# Antibody Fv designs against Hfq

The target is the RNA-binding protein Hfq from a Bacillota bacterium.

Target sequence: MNKLTQNLQDRFLDLLRSQNIAVTVYLLNGYQIKGVITGFDSFTIVVSDGTREDLIYKHAISTITPSRFVNFIPTKEKGENAESG

Starting Fv, numbered sequentially along the heavy (H:) and light (L:) chains: VH: QVQLQQSGPGLVKPSQTLSLTCGISGDSIKKDFVLWNWLRQSPSRGLEWLGRTLYRGRWTNDYAVSMKSRITINPDTSRNQFSLQLNSVTPEDTAVYYCARSTTDLSAGLAIKMDVWGRGTLVTVSS VL: QSVLTQPPSASGTPGQRVTISCSGSSSNIGRRHVNWYQQVPGKPPKLLIYYNDKRPSGVSDRFSGSKSGTSASLAISGLQSEDEADYYCEALDNSLFATVFGGGTKLTVL

Modelled complex:
Amino acid sequence: MNKLTQNLQDRFLDLLRSQNIAVTVYLLNGYQIKGVITGFDSFTIVVSDGTREDLIYKHAISTITPSRFVNFIPTKEKGENAESG
Amino acid sequence: QVQLQQSGPGLVKPSQTLSLTCGISGDSIKKDFVLWNWLRQSPSRGLEWLGRTLYRGRWTNDYAVSMKSRITINPDTSRNQFSLQLNSVTPEDTAVYYCARSTTDLSAGLAIKMDVWGRGTLVTVSS
Amino acid sequence: QSVLTQPPSASGTPGQRVTISCSGSSSNIGRRHVNWYQQVPGKPPKLLIYYNDKRPSGVSDRFSGSKSGTSASLAISGLQSEDEADYYCEALDNSLFATVFGGGTKLTVL
Repeated sequence: MNKLTQNLQDRFLDLLRSQNIAVTVYLLNGYQIKGVITGFDSFTIVVSDGTREDLIYKHAISTITPSRFVNFIPTKEKGENAESG
Repeated sequence: QVQLQQSGPGLVKPSQTLSLTCGISGDSIKKDFVLWNWLRQSPSRGLEWLGRTLYRGRWTNDYAVSMKSRITINPDTSRNQFSLQLNSVTPEDTAVYYCARSTTDLSAGLAIKMDVWGRGTLVTVSS
Repeated sequence: QSVLTQPPSASGTPGQRVTISCSGSSSNIGRRHVNWYQQVPGKPPKLLIYYNDKRPSGVSDRFSGSKSGTSASLAISGLQSEDEADYYCEALDNSLFATVFGGGTKLTVL
């Protein structure tokens, strides 16, 4: 399994979190939660609307749809373990 | 420009239900990161938040603990308005009632502020 | 009994700087942002400061806010007669799951 494939999720989530991009989180049960991702780990994300924070387990998530375009796939794929700061 | 138009009776008898409506122009009630509040103000208690309704994938209501047993706030998307119902009123419920829009600043720590207010409605609870 | 504590009154003369304090707790001001509202008699409150120190469009830079620990402060520099109003602080409270206000400060311009 390619380790860079596992980093794609982290890049996506970290861009959404760091840029305060609003998202719709579609749950497997058909419910939606709208907010900003304020944190995440390997198993969960935290979504907030400013009044409350929801801890959502990733396994309950179908789709995370950003409110605007997010370029989270690098166009330069040199040194697959390289991180630019 | 967003404006809130309040309507409802200014006199309510004790034990009856106070009902007010807040119409919204220049904005949609079903809007992400927007909250629709009811408040009241009296000389003895000052400015008091009663509750809010907001759409977050579904309609969600928050009520002040002191009001939870008597209050209902209902959104009406077809009329672009939201209502307040306060049951079993007493003279202590006499106040100026306000509706207010809160918006969330995504670039400022998700700060929530009441940036548009209705003009207020004096409701007197008296026989 | 407001959850946030403000002095009931403040005063100053034109041109002076006046501060209005707002005292809360770790469940509100300590963990949440503070907003300030101005209320001219007979009118609804108007947003003056949000997120501790940010001014909405159209609010004079004579108004500034700050927060330290569980307290917040509104400062008005270059005091003018039209600043005579009631001033309220506001924050979310994590224990009450509610929006809470101060009791208000009546500012008199002498």

All structures and binding effects described here are computed, not measured.

## Design 1: H:G57A

H:G57A underperforms the starting design in silico. H:Gly57, in CDR-H2, only grazes target Gln32 and Lys34, yet with alanine the complex cannot be modelled reliably. The added methyl group may crowd this target strand, or the loop may need a backbone shape that favors glycine. The starting sequence remains the working design.

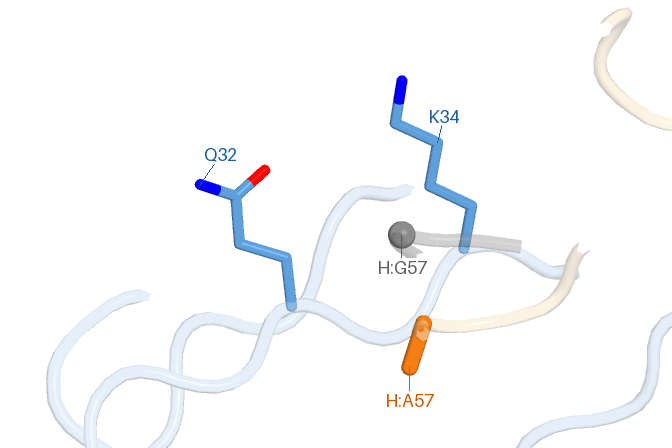
H:G57A beside target Gln32 and Lys34, with the old residue in gray, the new one in orange and the target in blue. Only one of the repeated predictions is pictured each time, with dashes for its possible hydrogen bonds; a bond that most other predictions lack is treated as absent in the text.

## Design 2: H:R56F + H:I112L + L:L92A

This combination underperforms by a wide margin, leaving the binding mode uncertain. In the working design, H:Arg56 of CDR-H2 forms salt bridges with target Asp49 and Asp54 and hydrogen bonds to the backbone of target Lys34 and Val47. Phenylalanine offers neither charge nor side-chain donors, making it the likeliest cause. However, H:Ile112 rests against target Gly50 and Thr51, and L:Leu92 brushes them, so those substitutions may contribute.

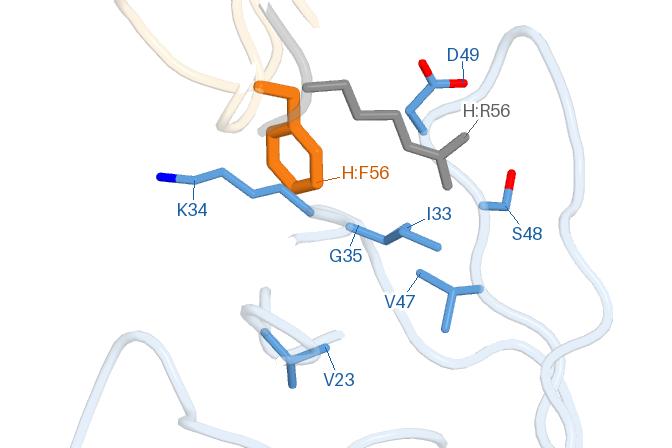
H:R56F, laid onto the working design's pose, near target Lys34, Val47 and Asp49.

## Design 3: H:R56Y + H:T104Y + H:I112H

These substitutions heavily underperform the working design, and no dependable complex emerges. Tyrosine can donate a hydrogen bond but cannot replace the positive charge of H:Arg56. In CDR-H3, H:T104Y adds a large ring where threonine only skims target Asp49, while H:I112H makes the contact with target Gly50 and Thr51 more polar. Their separate effects are unresolved.

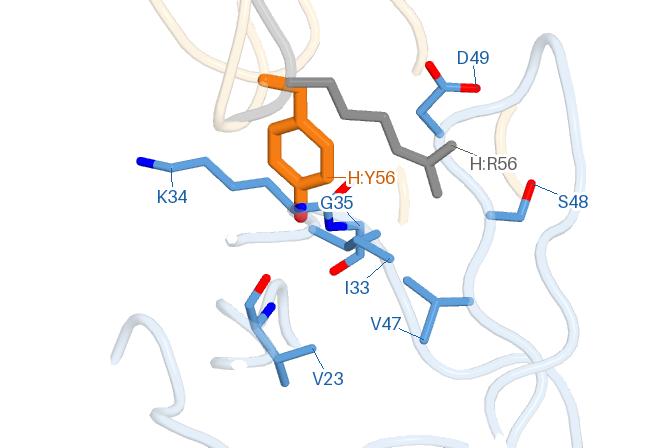
H:R56Y, overlaid on the working design's pose, with target Lys34, Val47 and Asp49.

## Design 4: H:T104V + H:S107G + H:L110G

In silico, this CDR-H3 variant underperforms severely. H:Leu110 lies against target Val36, Ser48 and Gly50, whereas H:Thr104 has only a marginal contact and H:Ser107 has no lasting one. The variant has no reliable placement on Hfq. Losing the leucine's nonpolar surface is a plausible reason, though the added glycines could also loosen the loop.

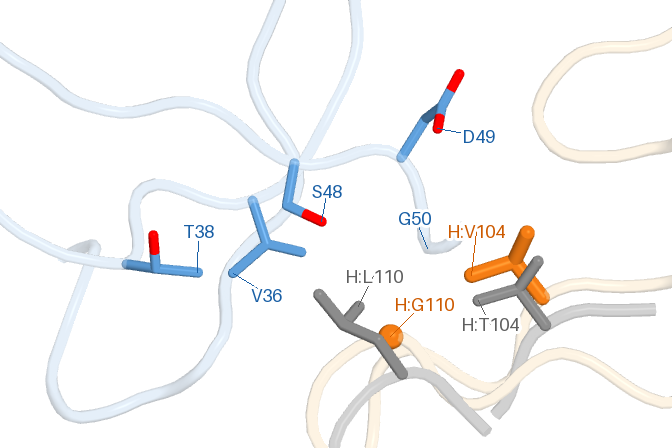
H:L110G and H:T104V near target Val36, Ser48, Asp49 and Gly50.

## Design 5: H:D32Y + H:T60Q + H:L110H + L:R32Q

The working design far outperforms this variant, whose docking is uncertain. H:D32Y removes the charge that pairs with target Lys34, and L:R32Q removes the one that pairs with target Glu53. H:L110H brings a polar ring to the patch around target Val36, and H:T60Q alters a faint contact with target Arg52. With so much disturbed, no single cause stands out.

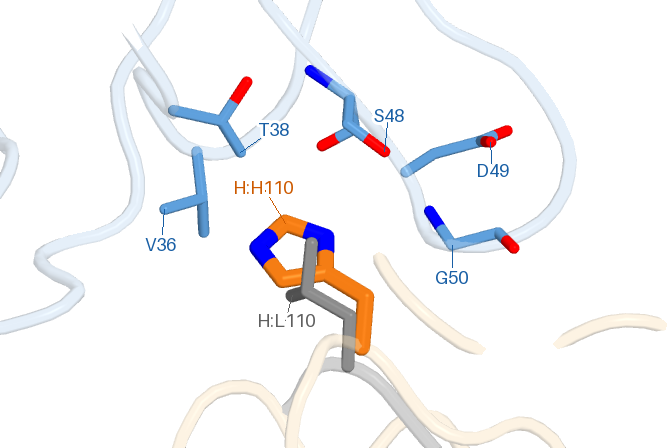
H:L110H, superimposed on the working design's pose, beside target Val36, Ser48 and Gly50.

## Design 6: H:R56W

H:R56W alone underperforms by a large margin and yields no trustworthy pose. Tryptophan is large and has a hydrogen-bond donor, but it cannot form arginine's salt bridges with target Asp49 and Asp54. Bulk appears to be a poor replacement for a flexible, charged side chain here.

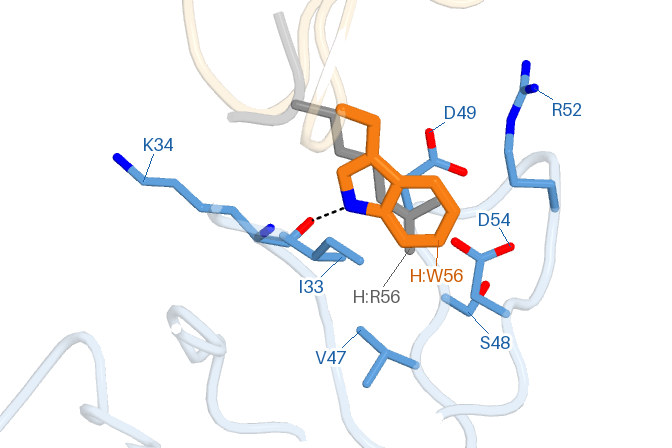
H:R56W among target Lys34, Asp49, Arg52 and Asp54.

## Design 7: H:F33I + H:I112H + L:R32S + L:L92S

Together these substitutions sharply underperform, with no well-defined binding mode. H:Phe33 of CDR-H1 covers target Ala22 and Gly35, small residues that should suit a flat ring better than branched isoleucine. The other substitutions all alter residues facing target Gly50 and Thr51, including L:Arg32, which hydrogen bonds to their backbone. Either region could account for the loss.

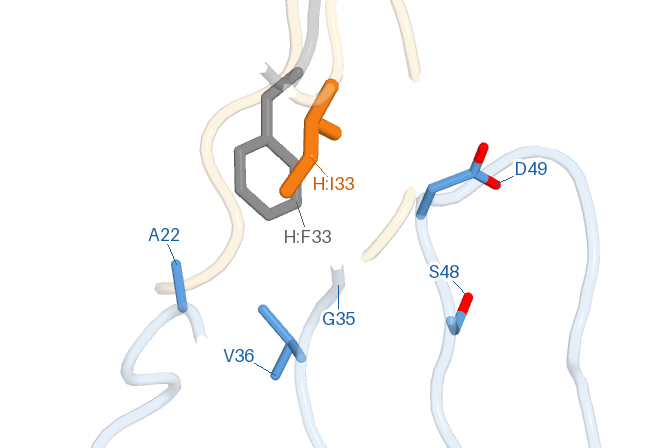
H:F33I, placed on the working design's pose, near target Ala22, Gly35 and Val36.

## Design 8: H:R56A

With H:R56A, the design greatly underperforms in silico and again lacks a reliable pose. Alanine is too small to crowd the site, so excess bulk cannot be the common explanation at this position. What it shares with the aromatic replacements is the loss of the guanidinium group, which points to the interactions with target Asp49, Asp54 and the nearby backbone.

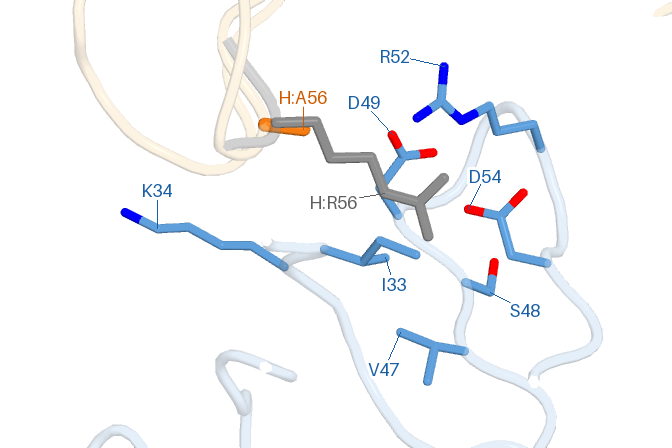
H:R56A with target Lys34, Val47, Asp49 and Asp54.

## Design 9: L:R32A

L:R32A underperforms the working design by far. In CDR-L1, L:Arg32 hydrogen bonds to the backbone of target Gly50 and Thr51 and forms a salt bridge with target Glu53. Alanine can supply none of this, and the modelled complex becomes uncertain. The light chain's polar hold on this target loop seems to help fix the Fv's orientation.

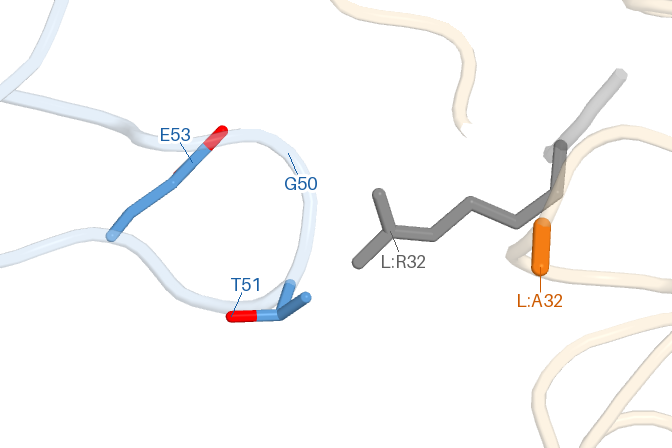
L:R32A facing target Gly50, Thr51 and Glu53.

## Design 10: H:R58Y

H:R58Y outperforms the working design by a large margin in silico and replaces it. H:Arg58 in CDR-H2 leans on target Tyr31, whereas the new tyrosine only brushes target Gln32 and Ile33.

The more telling changes are nearby. H:Tyr55 now rests against target Lys34. H:Arg56 trades its earlier contacts with that lysine for a backbone-to-backbone hydrogen bond, gains contact with target Arg52 and keeps its salt bridges. The benefit probably comes from CDR-H2 settling better along the target strand, since the tyrosine itself touches so little.

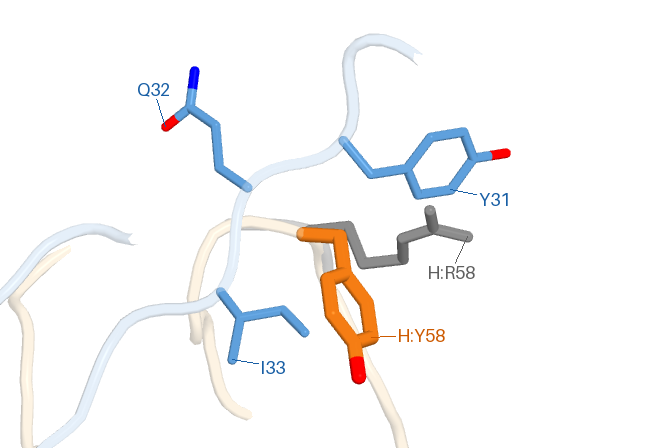
H:R58Y beside target Tyr31, Gln32 and Ile33.

## Design 11: H:F33M

The methionine variant markedly underperforms the new working design. H:Phe33 spans target Ala22, Gly35 and Val36; methionine keeps Gly35 and reaches Asp49 but gives up the rest. H:Leu106 also loses target Ala22 and Val36, although it gains a backbone hydrogen bond with target Asn20, and H:Arg56 no longer lies snugly against target Asp49. The rigid ring appears to organize a nonpolar cluster that a flexible side chain cannot maintain.

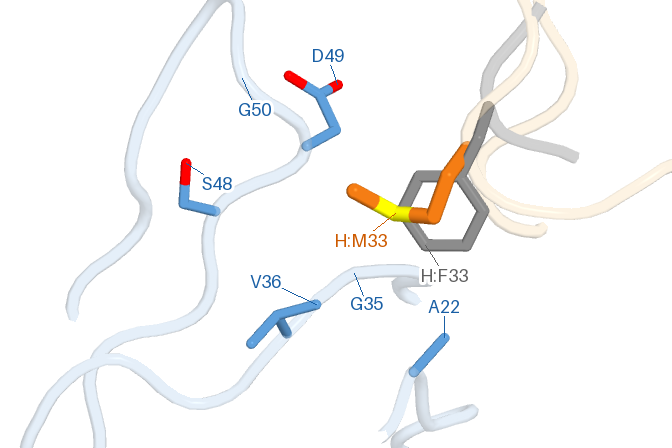
H:F33M near target Ala22, Gly35, Val36 and Asp49.

## Design 12: H:Y58R + H:T104V + H:S107E + L:F97N

This set strongly underperforms in silico. The restored H:Arg58 returns to target Tyr31, while H:Tyr55 loses target Lys34 and H:Leu106 loses target Ala22 and Val36. Position H:104 still only grazes target Asp49, and neither H:107 nor L:97 holds a persistent contact before or after. Undoing H:R58Y probably explains much of the drop, but the other substitutions cannot be cleared.

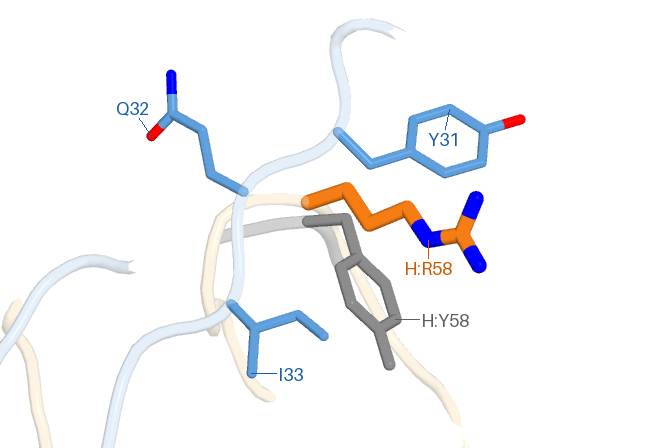
H:Y58R with target Tyr31, Gln32 and Ile33.

## Design 13: H:L110A

On its own, H:L110A underperforms severely, and the Fv can no longer be placed with confidence. Alanine lacks the reach that lets leucine cover target Val36, Ser48 and Gly50. Together with the earlier glycine and histidine variants, this suggests that the patch needs a sizeable aliphatic side chain.

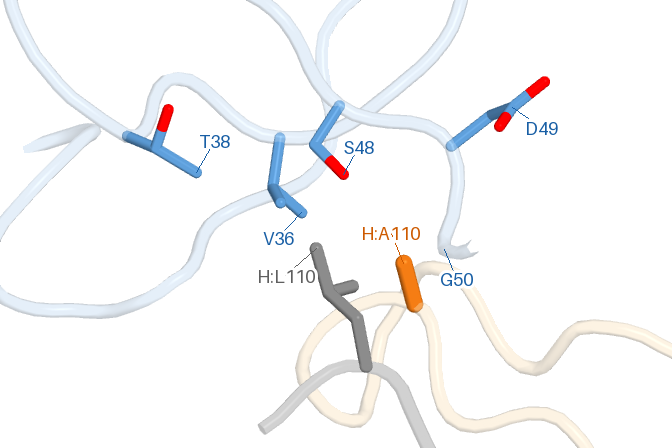
H:L110A opposite target Val36, Ser48 and Gly50.

## Design 14: H:L35Y + H:R52K + H:Y55F + L:R32P

The working design outperforms this combination by far, and the variant's pose is unreliable. H:L35Y enlarges a residue at the edge of target Thr51. H:R52K keeps a positive charge near target Arg52, and H:Y55F removes the hydroxyl from the ring against target Lys34. L:R32P eliminates the donors for hydrogen bonds to target Gly50 and Thr51. Given the L:R32A result, that loss could suffice, although it is not isolated here.

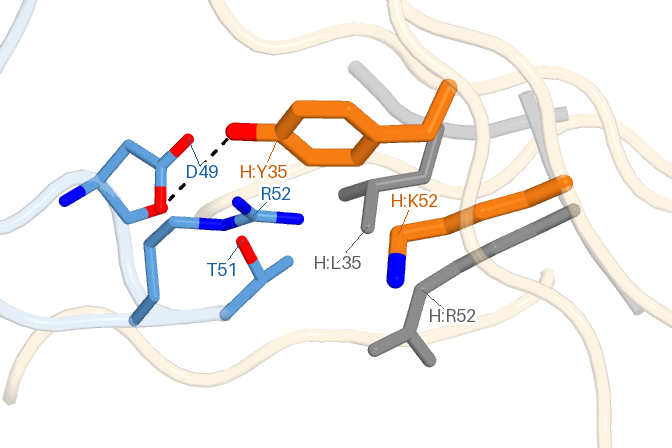
H:L35Y and H:R52K near target Asp49, Thr51 and Arg52.

## Design 15: H:L35I + H:R56S + H:I112V + L:R32L

This design heavily underperforms and finds no convincing placement on Hfq. It removes both arginines whose individual replacement is so costly: serine cannot form salt bridges with target Asp49 and Asp54, and leucine's side chain cannot hydrogen bond to the target loop. Any effect of the milder H:L35I and H:I112V substitutions near target Thr51 is obscured.

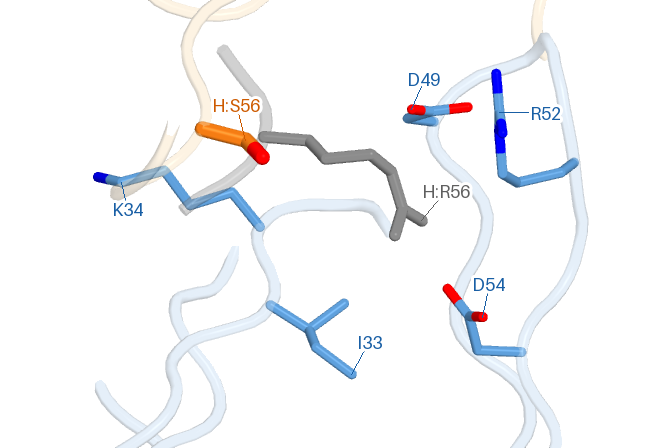
H:R56S, laid onto the working design's pose, with target Lys34, Asp49, Arg52 and Asp54.

## Design 16: H:D32T + H:A108L + L:H33T

These substitutions outperform the working design in silico, and all are carried forward. H:Thr32 stays against target Lys34 but gives up aspartate's salt bridge, so that charge pair seems dispensable in this setting. Positions H:108 and L:33 have no stable target contact before or after, while H:Leu35 now sits firmly against target Thr51. These contacts do not fully explain the gain, and no single substitution can be credited.

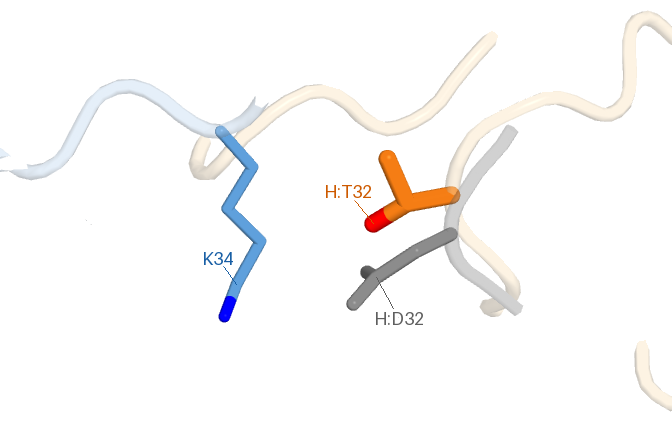
H:D32T beside target Lys34.

## Design 17: H:S102A

H:S102A performs about on a par with the working design, which stays unchanged. Neither serine nor alanine at this CDR-H3 position makes lasting contact with Hfq, consistent with the hydroxyl mattering little to the predicted interface.

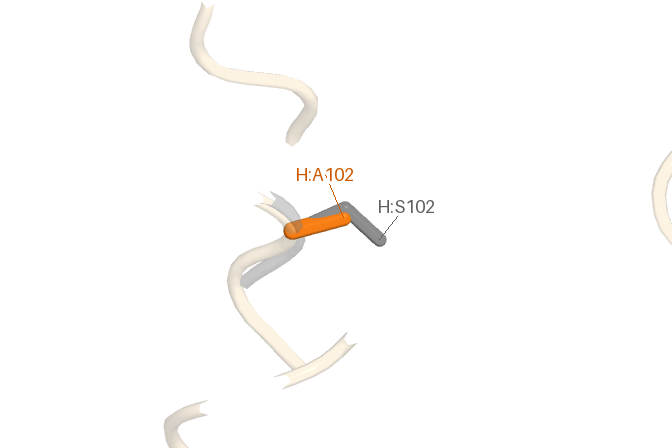
H:S102A, with no target residue close enough to draw.

## Design 18: H:S102A + H:T104V + H:G109N + L:L92A

This combination outperforms the working design in silico and is kept. H:Val104 brushes target Gly50 as well as Asp49, L:Ala92 gives up leucine's light touch on target Gly50 and Thr51, and H:102 and H:109 remain without steady contacts. H:Arg52 gains contact with target Thr51 as H:Ile112 loses it.

A subtle refitting around the target loop may be responsible, but the credit cannot be divided. H:T104V and L:L92A also occur in earlier underperforming combinations, a reminder that a group's outcome says little about each member.

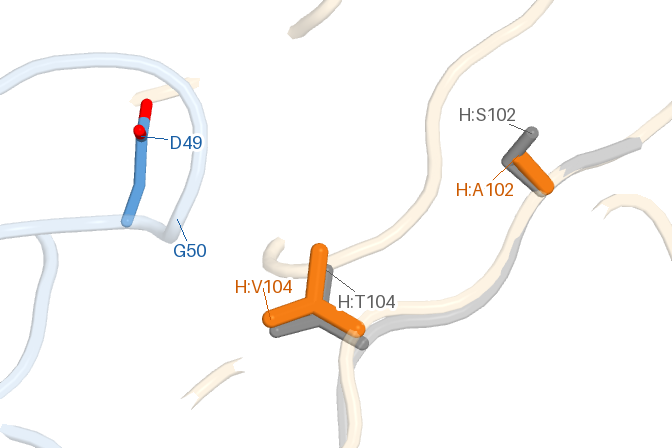
H:T104V and H:S102A, with target Asp49 and Gly50.

## The final design

Design 18 is the best overall, far outperforming the starting design in silico with a confidently modelled interface. It carries H:D32T + H:R58Y + H:S102A + H:T104V + H:A108L + H:G109N + L:H33T + L:L92A.

Final sequence: VH: QVQLQQSGPGLVKPSQTLSLTCGISGDSIKKTFVLWNWLRQSPSRGLEWLGRTLYRGYWTNDYAVSMKSRITINPDTSRNQFSLQLNSVTPEDTAVYYCARATVDLSLNLAIKMDVWGRGTLVTVSS VL: QSVLTQPPSASGTPGQRVTISCSGSSSNIGRRTVNWYQQVPGKPPKLLIYYNDKRPSGVSDRFSGSKSGTSASLAISGLQSEDEADYYCEAADNSLFATVFGGGTKLTVL

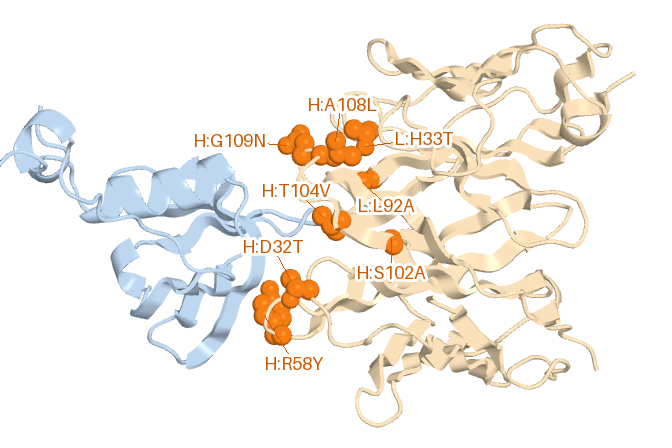
The final complex, with Hfq in pale blue, the Fv in pale orange and side chains that differ from the start as orange spheres.

## What Hfq wants from a binder

The predictions favor a polar grip around the target's Asp49 to Arg52 loop. Arginine at H:56 pairs with target Asp49 and Asp54, despite the like charge of nearby target Arg52, and arginine at L:32 hydrogen bonds to the target Gly50 backbone. In the final model, framework H:Asp62 and L:Phe97 engage target Arg52, while H:Leu35 and H:Arg52 meet target Thr51.

Beside this, the predictions favor close nonpolar coverage of target Ala22, Gly35, Val36 and Ser48, supplied by an aromatic ring at H:33 and leucines at H:106 and H:110. Along the target's Gln32 to Lys34 strand, they favor glycine at H:57 and tyrosine at H:58, with H:Tyr55 against target Lys34 and the H:Arg56 backbone bonded to it.

The changes to avoid, by these predictions, are neutral replacements for H:Arg56 or L:Arg32, shortening H:Leu110, exchanging H:Phe33 for a flexible side chain and enlarging H:Gly57. The computed gains come from substitutions at the rim of the interface or just outside it, with these central residues left intact.